Side-chain requirements of a minibinder against cellulose synthase

A tryptophan on one strand of the target, cellulose synthase, presents its broad indole ring to a helical minibinder of 65 residues.

Target sequence: MSKQKLTILQVVPRGGISKRTNQPWEIHTAQCVLEQETSEGKQILVGTINLPNALKDSAPGDYLAEFALQQSMEGKLEPRIVSLVPFGRPTAKPAANANA

Starting binder: QNNAEIMKRIREFDKRFKKLLKRRKKKGASKEIDDELKEAVEDIFVENFDYLTDSDIEYMLKFIQ

Predicted complex (target, then binder):
Amino acid sequence: MSKQKLTILQVVPRGGISKRTNQPWEIHTAQCVLEQETSEGKQILVGTINLPNALKDSAPGDYLAEFALQQSMEGKLEPRIVSLVPFGRPTAKPAANANA
Amino acid sequence: QNNAEIMKRIREFDKRFKKLLKRRKKKGASKEIDDELKEAVEDIFVENFDYLTDSDIEYMLKFIQ
Repeated sequence: MSKQKLTILQVVPRGGISKRTNQPWEIHTAQCVLEQETSEGKQILVGTINLPNALKDSAPGDYLAEFALQQSMEGKLEPRIVSLVPFGRPTAKPAANANA
Repeated sequence: QNNAEIMKRIREFDKRFKKLLKRRKKKGASKEIDDELKEAVEDIFVENFDYLTDSDIEYMLKFIQ
């Protein structure tokens, strides 16, 4: 329901080329720290989550993340990232010549 | 539209994949069955489907190596 604080530490690509289509595939795994508020206080979880295609180019950094449940092929409900909103300042932009 | 087509392909993949796994369980691993499993997994990965969960993806990656 509410957005959660997610820090992406690194995005690790894994990929190959399909023999049948000769097209590349690539999976982007984010190594993450998730901060959750619980009835017992803050909880810190460390782990990995694969990024959806729309978010595959996400840079390491702090985000407000939204999750939805997605059904696996075995029928289990699992979390999936549906949005990442940057939290704080991007690190890569030193440019001062913004027009607007 | 595009979403409905993707779900159809995921269901077709699921049926094919489970059928191949049953053959593998019954006959044991073979180059032919493992090659077909790898091909099926790569086909679904090329579309980079947002409809696969992390558990699905990690399990399927075992058949690509």

All structures and binding effects described here are computed rather than measured, and may be mistaken.

Initially, binder helices 2 and 3 meet target Trp25 and Ile27, the loop between them runs past target Asn53 and Gln70, and helices 1 and 3 flank target Met73. Each step modifies the template, meaning the best design so far. Substituted residues always belong to the binder, and their contact partners to the target.

1. Phe45→Glu/Ile57→Val alters a helix 2 ring lying against target Trp25 and Ile27, and a helix 3 side chain that also meets Ile27. The pair is predicted to destabilize the complex greatly. Val57 still reaches Ile27, but Glu45 finds no lasting partner and the binder shifts. A carboxylate probably suits this hydrophobic patch poorly, although its effect is not isolated.

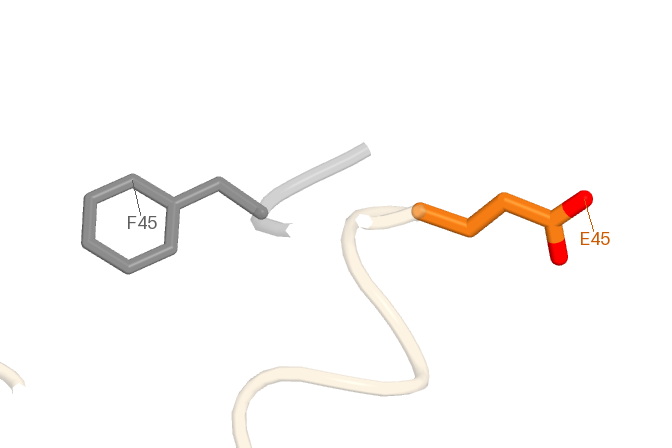
Phe45→Glu, with the old binder overlaid on the new pose, the old side chain gray and the new orange; target residues, elsewhere blue, are too distant to be drawn. Dashes in these pictures mark polar contacts in a single prediction; the description keeps to bonds found in a majority of the models.

2. In helix 3, Glu58→Tyr/Ile64→Trp replaces the salt-bridge partner of target Arg14 and a neighbour of target Trp25. The variant is predicted to bind more weakly. Trp64 stays against Trp25, but Tyr58 makes no stable contact, and binder Ile57 and Leu61 lose Ile27 and Trp25, respectively. Either the missing charge pair or crowding by the indole could be responsible.

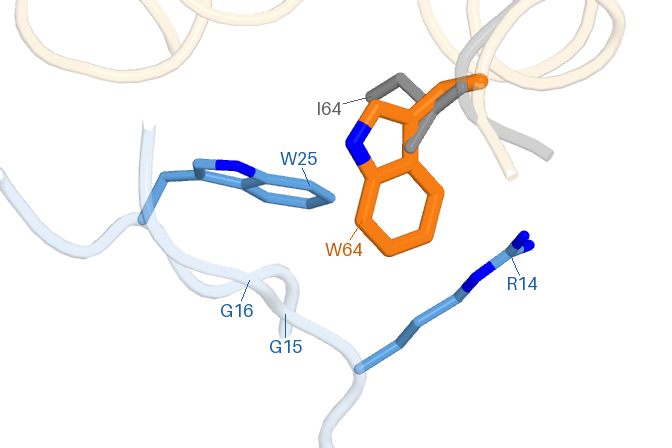
Ile64→Trp, with target Arg14, Gly15, Gly16 and Trp25.

3. Asp54→Arg/Met60→Trp changes an aspartate hydrogen-bonded to the backbone of target Asn50 and a methionine resting on target Met73. This is predicted to impair binding severely. The binder cannot be placed reliably, so its new contacts are unknown. Repulsion near target Arg80 and excess bulk are both plausible causes.

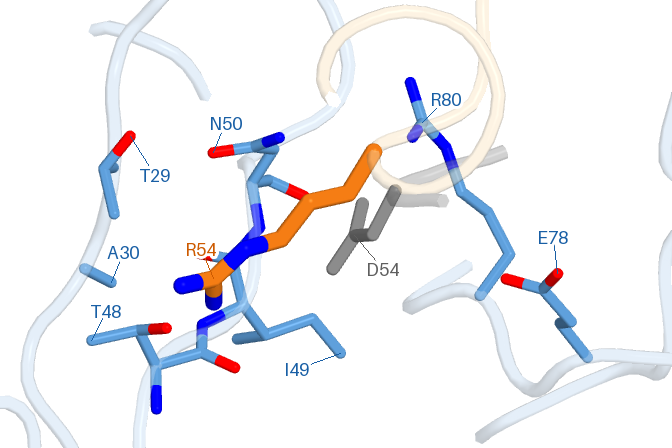
Asp54→Arg overlaid on the template's pose, with target residues including Asn50, Glu78 and Arg80.

4. Glu39→Leu/Asp50→Glu involves a neighbour of target Arg20 and a loop residue that touches target Pro52 and hydrogen-bonds to Asn53 and Gln70. Predicted binding is essentially unchanged, and the template stands. Both replacements keep these contacts, suggesting that position 39 needs no charge and that position 50 accommodates a longer acid.

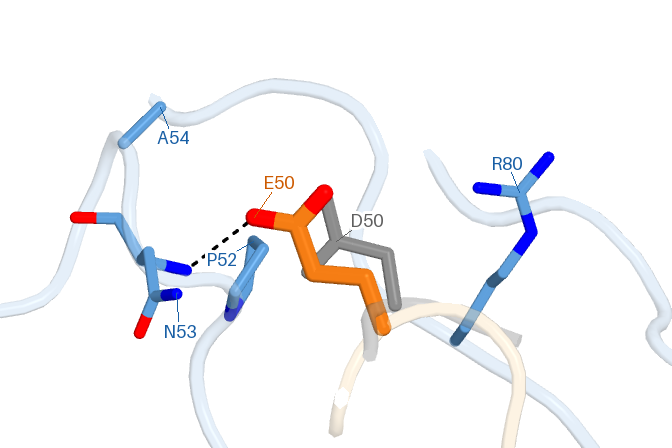
Asp50→Glu, with target Pro52, Asn53, Ala54 and Arg80.

5. Glu42→Lys reverses the charge of a helix 2 residue lying against target Ser18 and Trp25. The variant underperforms in silico by a wide margin, and no dependable binding geometry emerges. With target Lys19 and Arg20 in the adjacent loop, electrostatic repulsion is a reasonable inference.

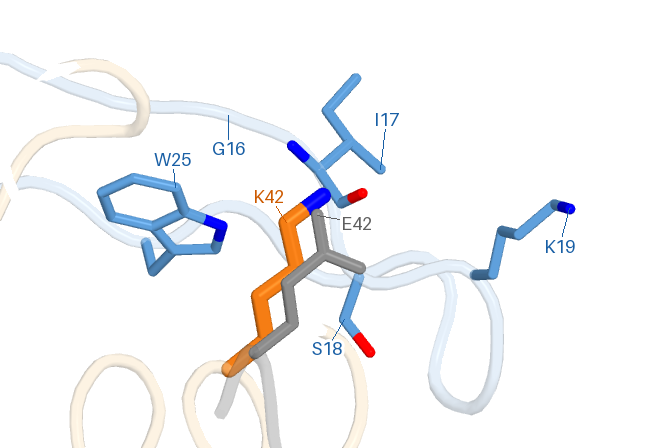
Glu42→Lys overlaid on the template's pose, with target residues including Ser18, Lys19 and Trp25.

6. Val46→Ala trims a helix 2 side chain that meets target Gln23 and Trp25. The complex is predicted to be about as stable as before, and valine is retained. Alanine reaches both partners, so a methyl group appears sufficient in this setting, although binder Leu61 loses Ile27.

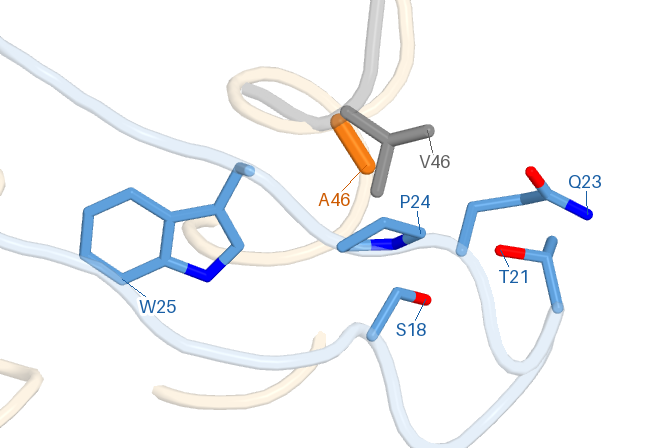
Val46→Ala, with target residues including Gln23, Pro24 and Trp25.

7. Glu39→Arg puts a positive charge where glutamate touches target Arg20. In silico the variant is roughly level with the template and is not adopted. Arg39 has no persistent partner, which, together with step 4, suggests that this position contributes little.

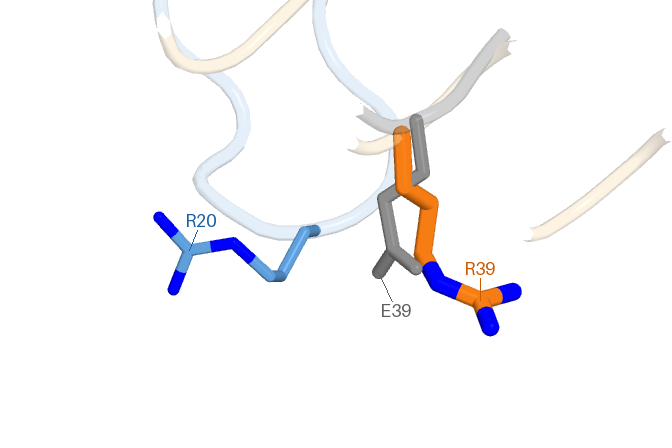
Glu39→Arg, with target Arg20.

8. Phe13→Trp/Asn48→Ala enlarges a helix 1 ring beside target Met73 and removes a loop amide hydrogen-bonded to target Asn53. The pair is predicted to stabilize the complex, and the variant becomes the template. Trp13 lies against Met73, while Ala48 makes no regular contact. Binder Leu52 gains Met73 as Met60 loses it, and binder Ile57 and Glu58 now reach Asn50. The larger ring may cover the methionine better, or alanine may let the loop settle differently; neither can be credited alone.

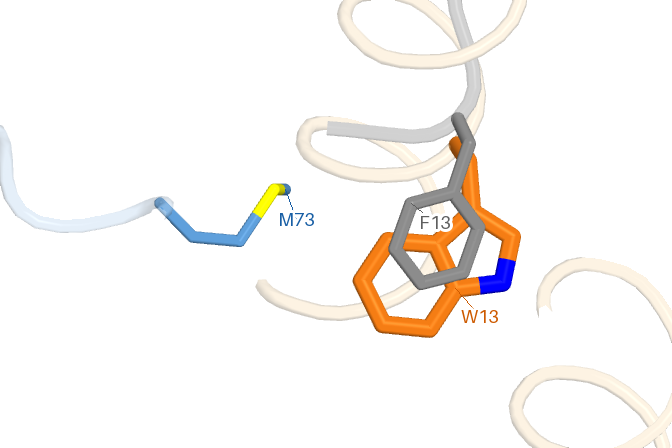
Phe13→Trp, with target Met73.

9. Phe49→Ile exchanges a loop aromatic that rests on target Ile27 for a smaller, branched side chain. Predicted to bind more tightly, this design takes over as the template. Binder Ile49 keeps the Ile27 contact, the backbones of binder Asp50 and Ser55 gain hydrogen bonds to Arg80 and Glu78, and binder Leu61 meets Trp25. Although binder Asp54 loses a salt bridge to Arg80, the reduced bulk may seat the loop more snugly.

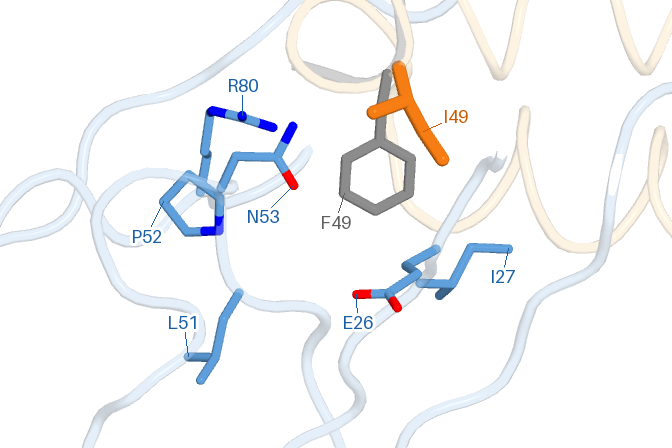
Phe49→Ile, with target residues including Ile27, Pro52, Asn53 and Arg80.

10. Asp56→Glu lengthens a helix 3 acid that touches target Ser72 and Met73 and hydrogen-bonds to the latter's backbone. Little changes in predicted binding, and aspartate stays. Glu56 preserves the hydrogen bond and the Ser72 contact. Nearby, target Glu74 gains a salt bridge with binder Lys18 but also approaches binder Asp14, so attraction and repulsion may cancel.

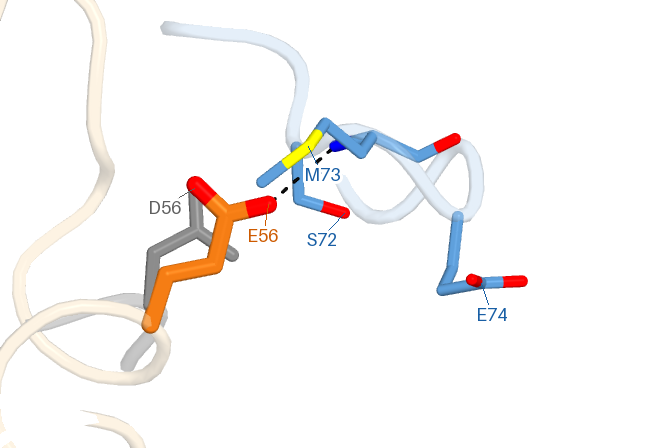
Asp56→Glu, with target Ser72, Met73 and Glu74.

11. Asp50→Arg/Asp56→Ser replaces the loop acid engaging target Pro52, Asn53, Gln70 and Arg80, along with the acid bonded to the target Met73 backbone. Together they are predicted to destabilize the complex markedly. Arg50 holds none of those partners, and Ser56 touches Met73 without the hydrogen bond. Arginine may be repelled by target Arg80, and serine may be too short to substitute for aspartate.

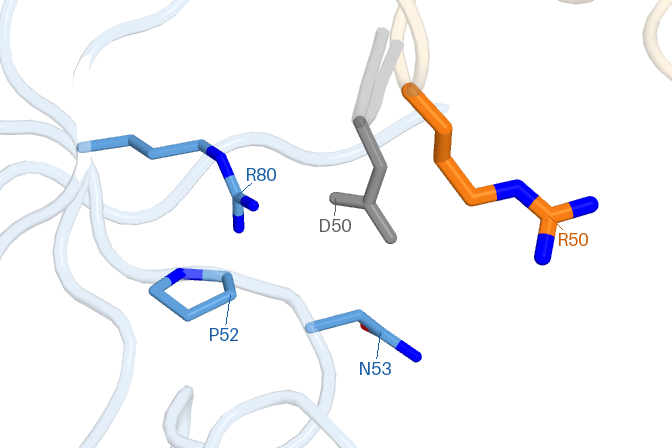
Asp50→Arg, with target Pro52, Asn53 and Arg80.

12. Val46→Phe/Asp54→Pro alters the valine against target Gln23 and Trp25 and the aspartate hydrogen-bonded to target Asn50. Much weaker binding is predicted. Phe46 retains only Gln23, and Pro54 touches Glu78 in place of Asn50. Proline cannot reproduce the aspartate's side-chain hydrogen bonds, and the phenyl ring may fit poorly beside target Trp25; either could explain the loss.

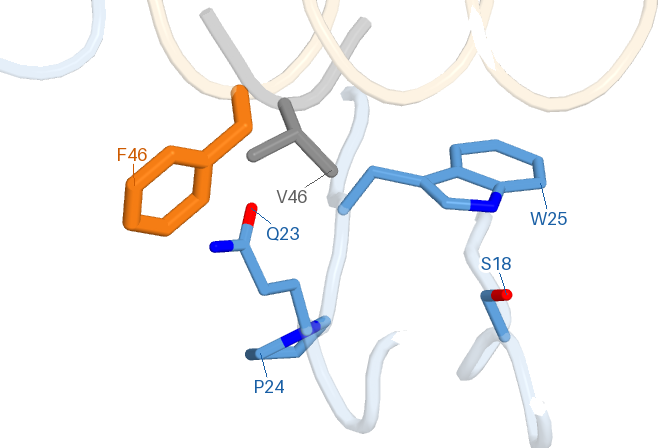
Val46→Phe, with target Ser18, Gln23, Pro24 and Trp25.

13. Ile64→Val shortens a side chain near the binder's C-terminus that leans on target Trp25. The substitution is approximately neutral in silico and is not carried forward. Valine still reaches the indole, so the extra carbon of isoleucine seems dispensable.

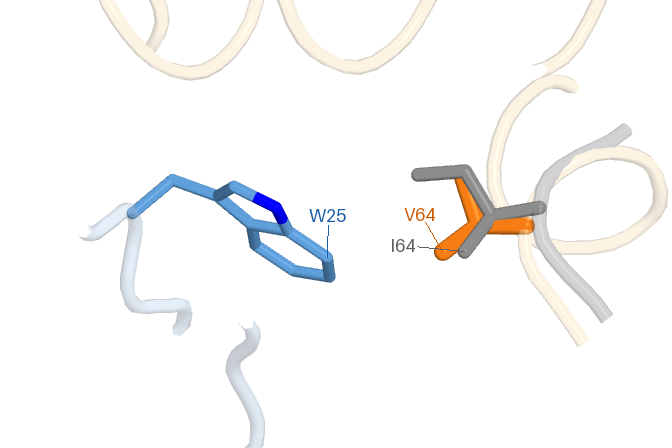
Ile64→Val, with target Trp25.

14. Glu42→Phe/Asp50→Tyr places aromatics where one acid meets target Ser18 and the Lys19 backbone, and the other bonds to target Asn53, Gln70 and Arg80. The combination is predicted to impair binding substantially. Phe42 touches Ser18 and Tyr50 touches Asn53, but the hydrogen bonds of both positions vanish, and binder Phe45 loses Ile27. The rings probably cannot replace carboxylates as acceptors for backbone amides.

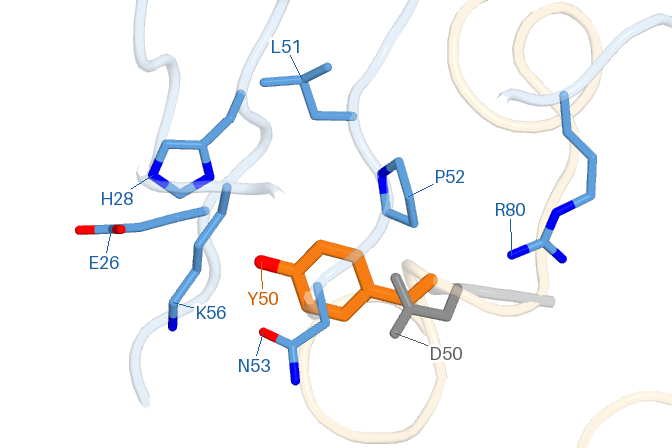
Asp50→Tyr, with target residues including Pro52, Asn53, Lys56 and Arg80.

15. Asp14→Met/Asp56→Glu changes a helix 1 neighbour of target Met73 and again lengthens the acid bonded to that residue's backbone. The design underperforms the template in silico. Met14 contacts Met73 and Glu56 keeps its hydrogen bond, but binder Trp13 loses Met73. Since Glu56 alone is neutral in step 10, suspicion falls on Met14, which may displace the neighbouring indole.

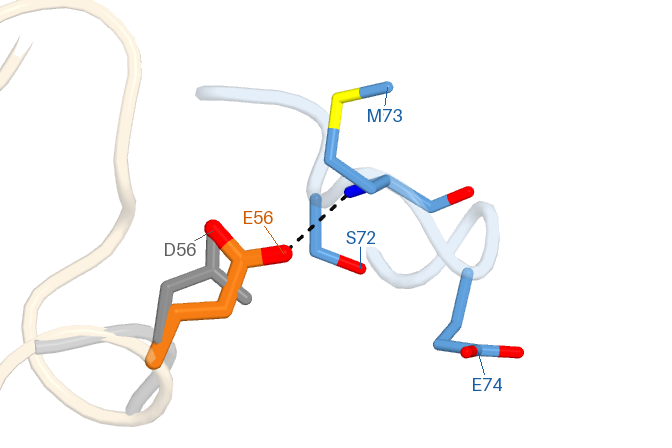
Asp56→Glu in the paired variant, with target Ser72, Met73 and Glu74.

16. Asp14→Met/Val46→Ala modifies the aspartate beside target Met73 and the valine against target Gln23 and Trp25. This variant is predicted to bind more weakly. Met14 again touches Met73 while binder Trp13 loses it, consistent with competition between them. However, Ala46 keeps only Gln23 and binder Leu61 also leaves Trp25, so alanine may contribute despite being tolerated on the earlier template.

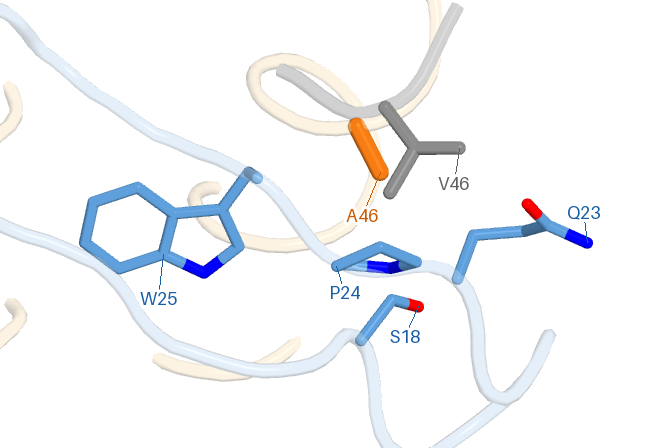
Val46→Ala, with target Ser18, Gln23, Pro24 and Trp25.

17. Glu42→Tyr/Leu52→Ile replaces the acid at target Ser18 and Lys19, and a loop leucine that only grazes target Gln70, Met73 and Arg80. The pair is predicted to destabilize the complex. Tyr42 lies against Ser18 and Trp25 without bonding to the Lys19 backbone, binder Val46 loses Trp25, and Ile52 remains peripheral. The tyrosine may sacrifice a polar interaction merely to take over a neighbour's contact.

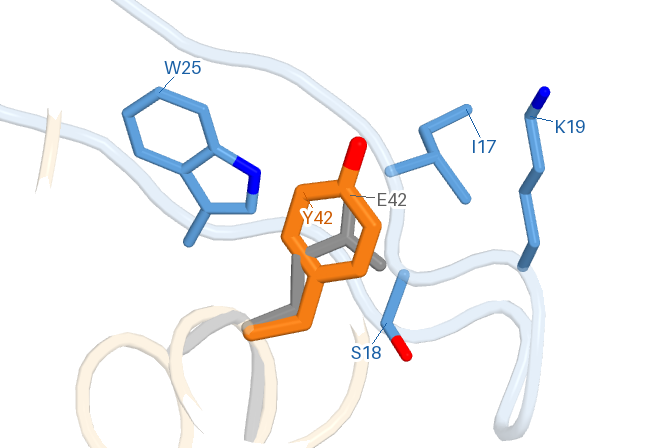
Glu42→Tyr, with target Ile17, Ser18, Lys19 and Trp25.

18. Leu61→Ile/Ile64→Ser alters helix 3 where both residues meet target Trp25 and the leucine also meets Ile27. Predicted binding is comparable, leaving the template in place. Ile61 keeps both partners and adds Arg14, whereas Ser64 only brushes Trp25. Position 64 may matter little, or Ile61 may compensate.

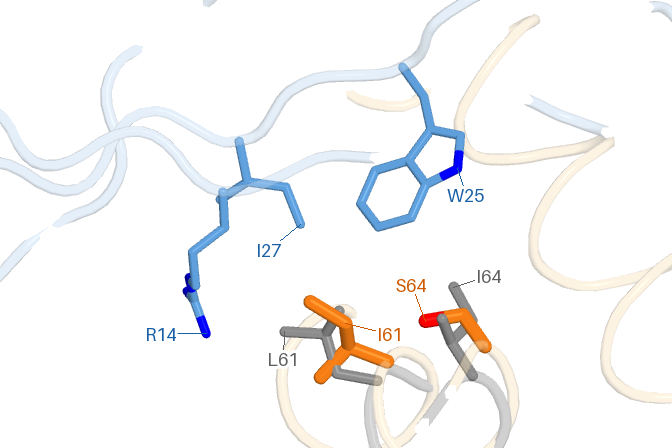
Leu61→Ile/Ile64→Ser, with target Arg14, Trp25 and Ile27.

19. Leu52→Ile alone moves the branch point of the loop residue that skims target Gln70, Met73 and Arg80. It performs about as well as the template in silico and is not kept. Ile52 makes only glancing contact with Gln70 and Met73. This tolerance points to Tyr42 as the likelier liability in step 17.

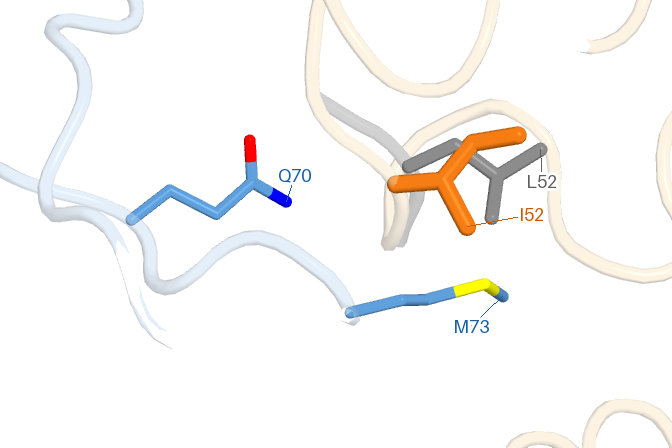
Leu52→Ile, with target Gln70 and Met73.

The best design overall is the template from step 9, which carries Phe13→Trp/Asn48→Ala/Phe49→Ile. It is predicted to bind far more tightly than the starting binder, and its interface is modelled with confidence.

Final binder: QNNAEIMKRIREWDKRFKKLLKRRKKKGASKEIDDELKEAVEDIFVEAIDYLTDSDIEYMLKFIQ

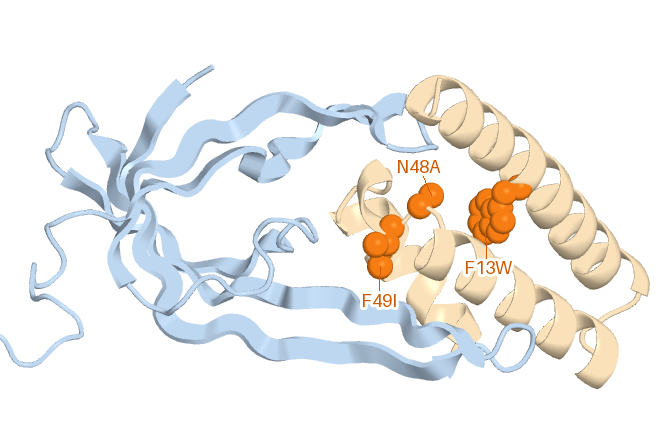
The final complex, with the target pale blue, the binder pale orange and side chains that differ from the start as orange spheres.

The predictions favor a binder that covers the target's hydrophobic patches and surrounds them with hydrogen bonds. Target Trp25 and Ile27 take nonpolar side chains, supplied by binder Phe45, Val46, Ile49, Ile57 and Leu61, with isoleucine preferred to phenylalanine at position 49. Target Met73 is met by binder Trp13 and Asp14, although the tryptophan's predicted benefit is seen only together with Ala48.

The favored polar contacts come mainly from acids: binder Glu42, Asp50, Asp54 and Asp56 bond to the backbones of target Lys19, Asn53, Asn50 and Met73, respectively, while binder Thr53 and Ser55 engage target Glu78. Glutamate serves about as well at binder positions 50 and 56, and positions 39, 52 and 64 tolerate some variation.

The predictions argue most directly against lysine at binder position 42. On the less certain evidence of paired substitutions, they also disfavor aromatics at 42, 46 and 50, arginine at 50 or 54, proline at 54, an acid at 45 and methionine at 14. In general, they favor keeping the backbone-binding carboxylates and refining the shape of existing hydrophobic contacts.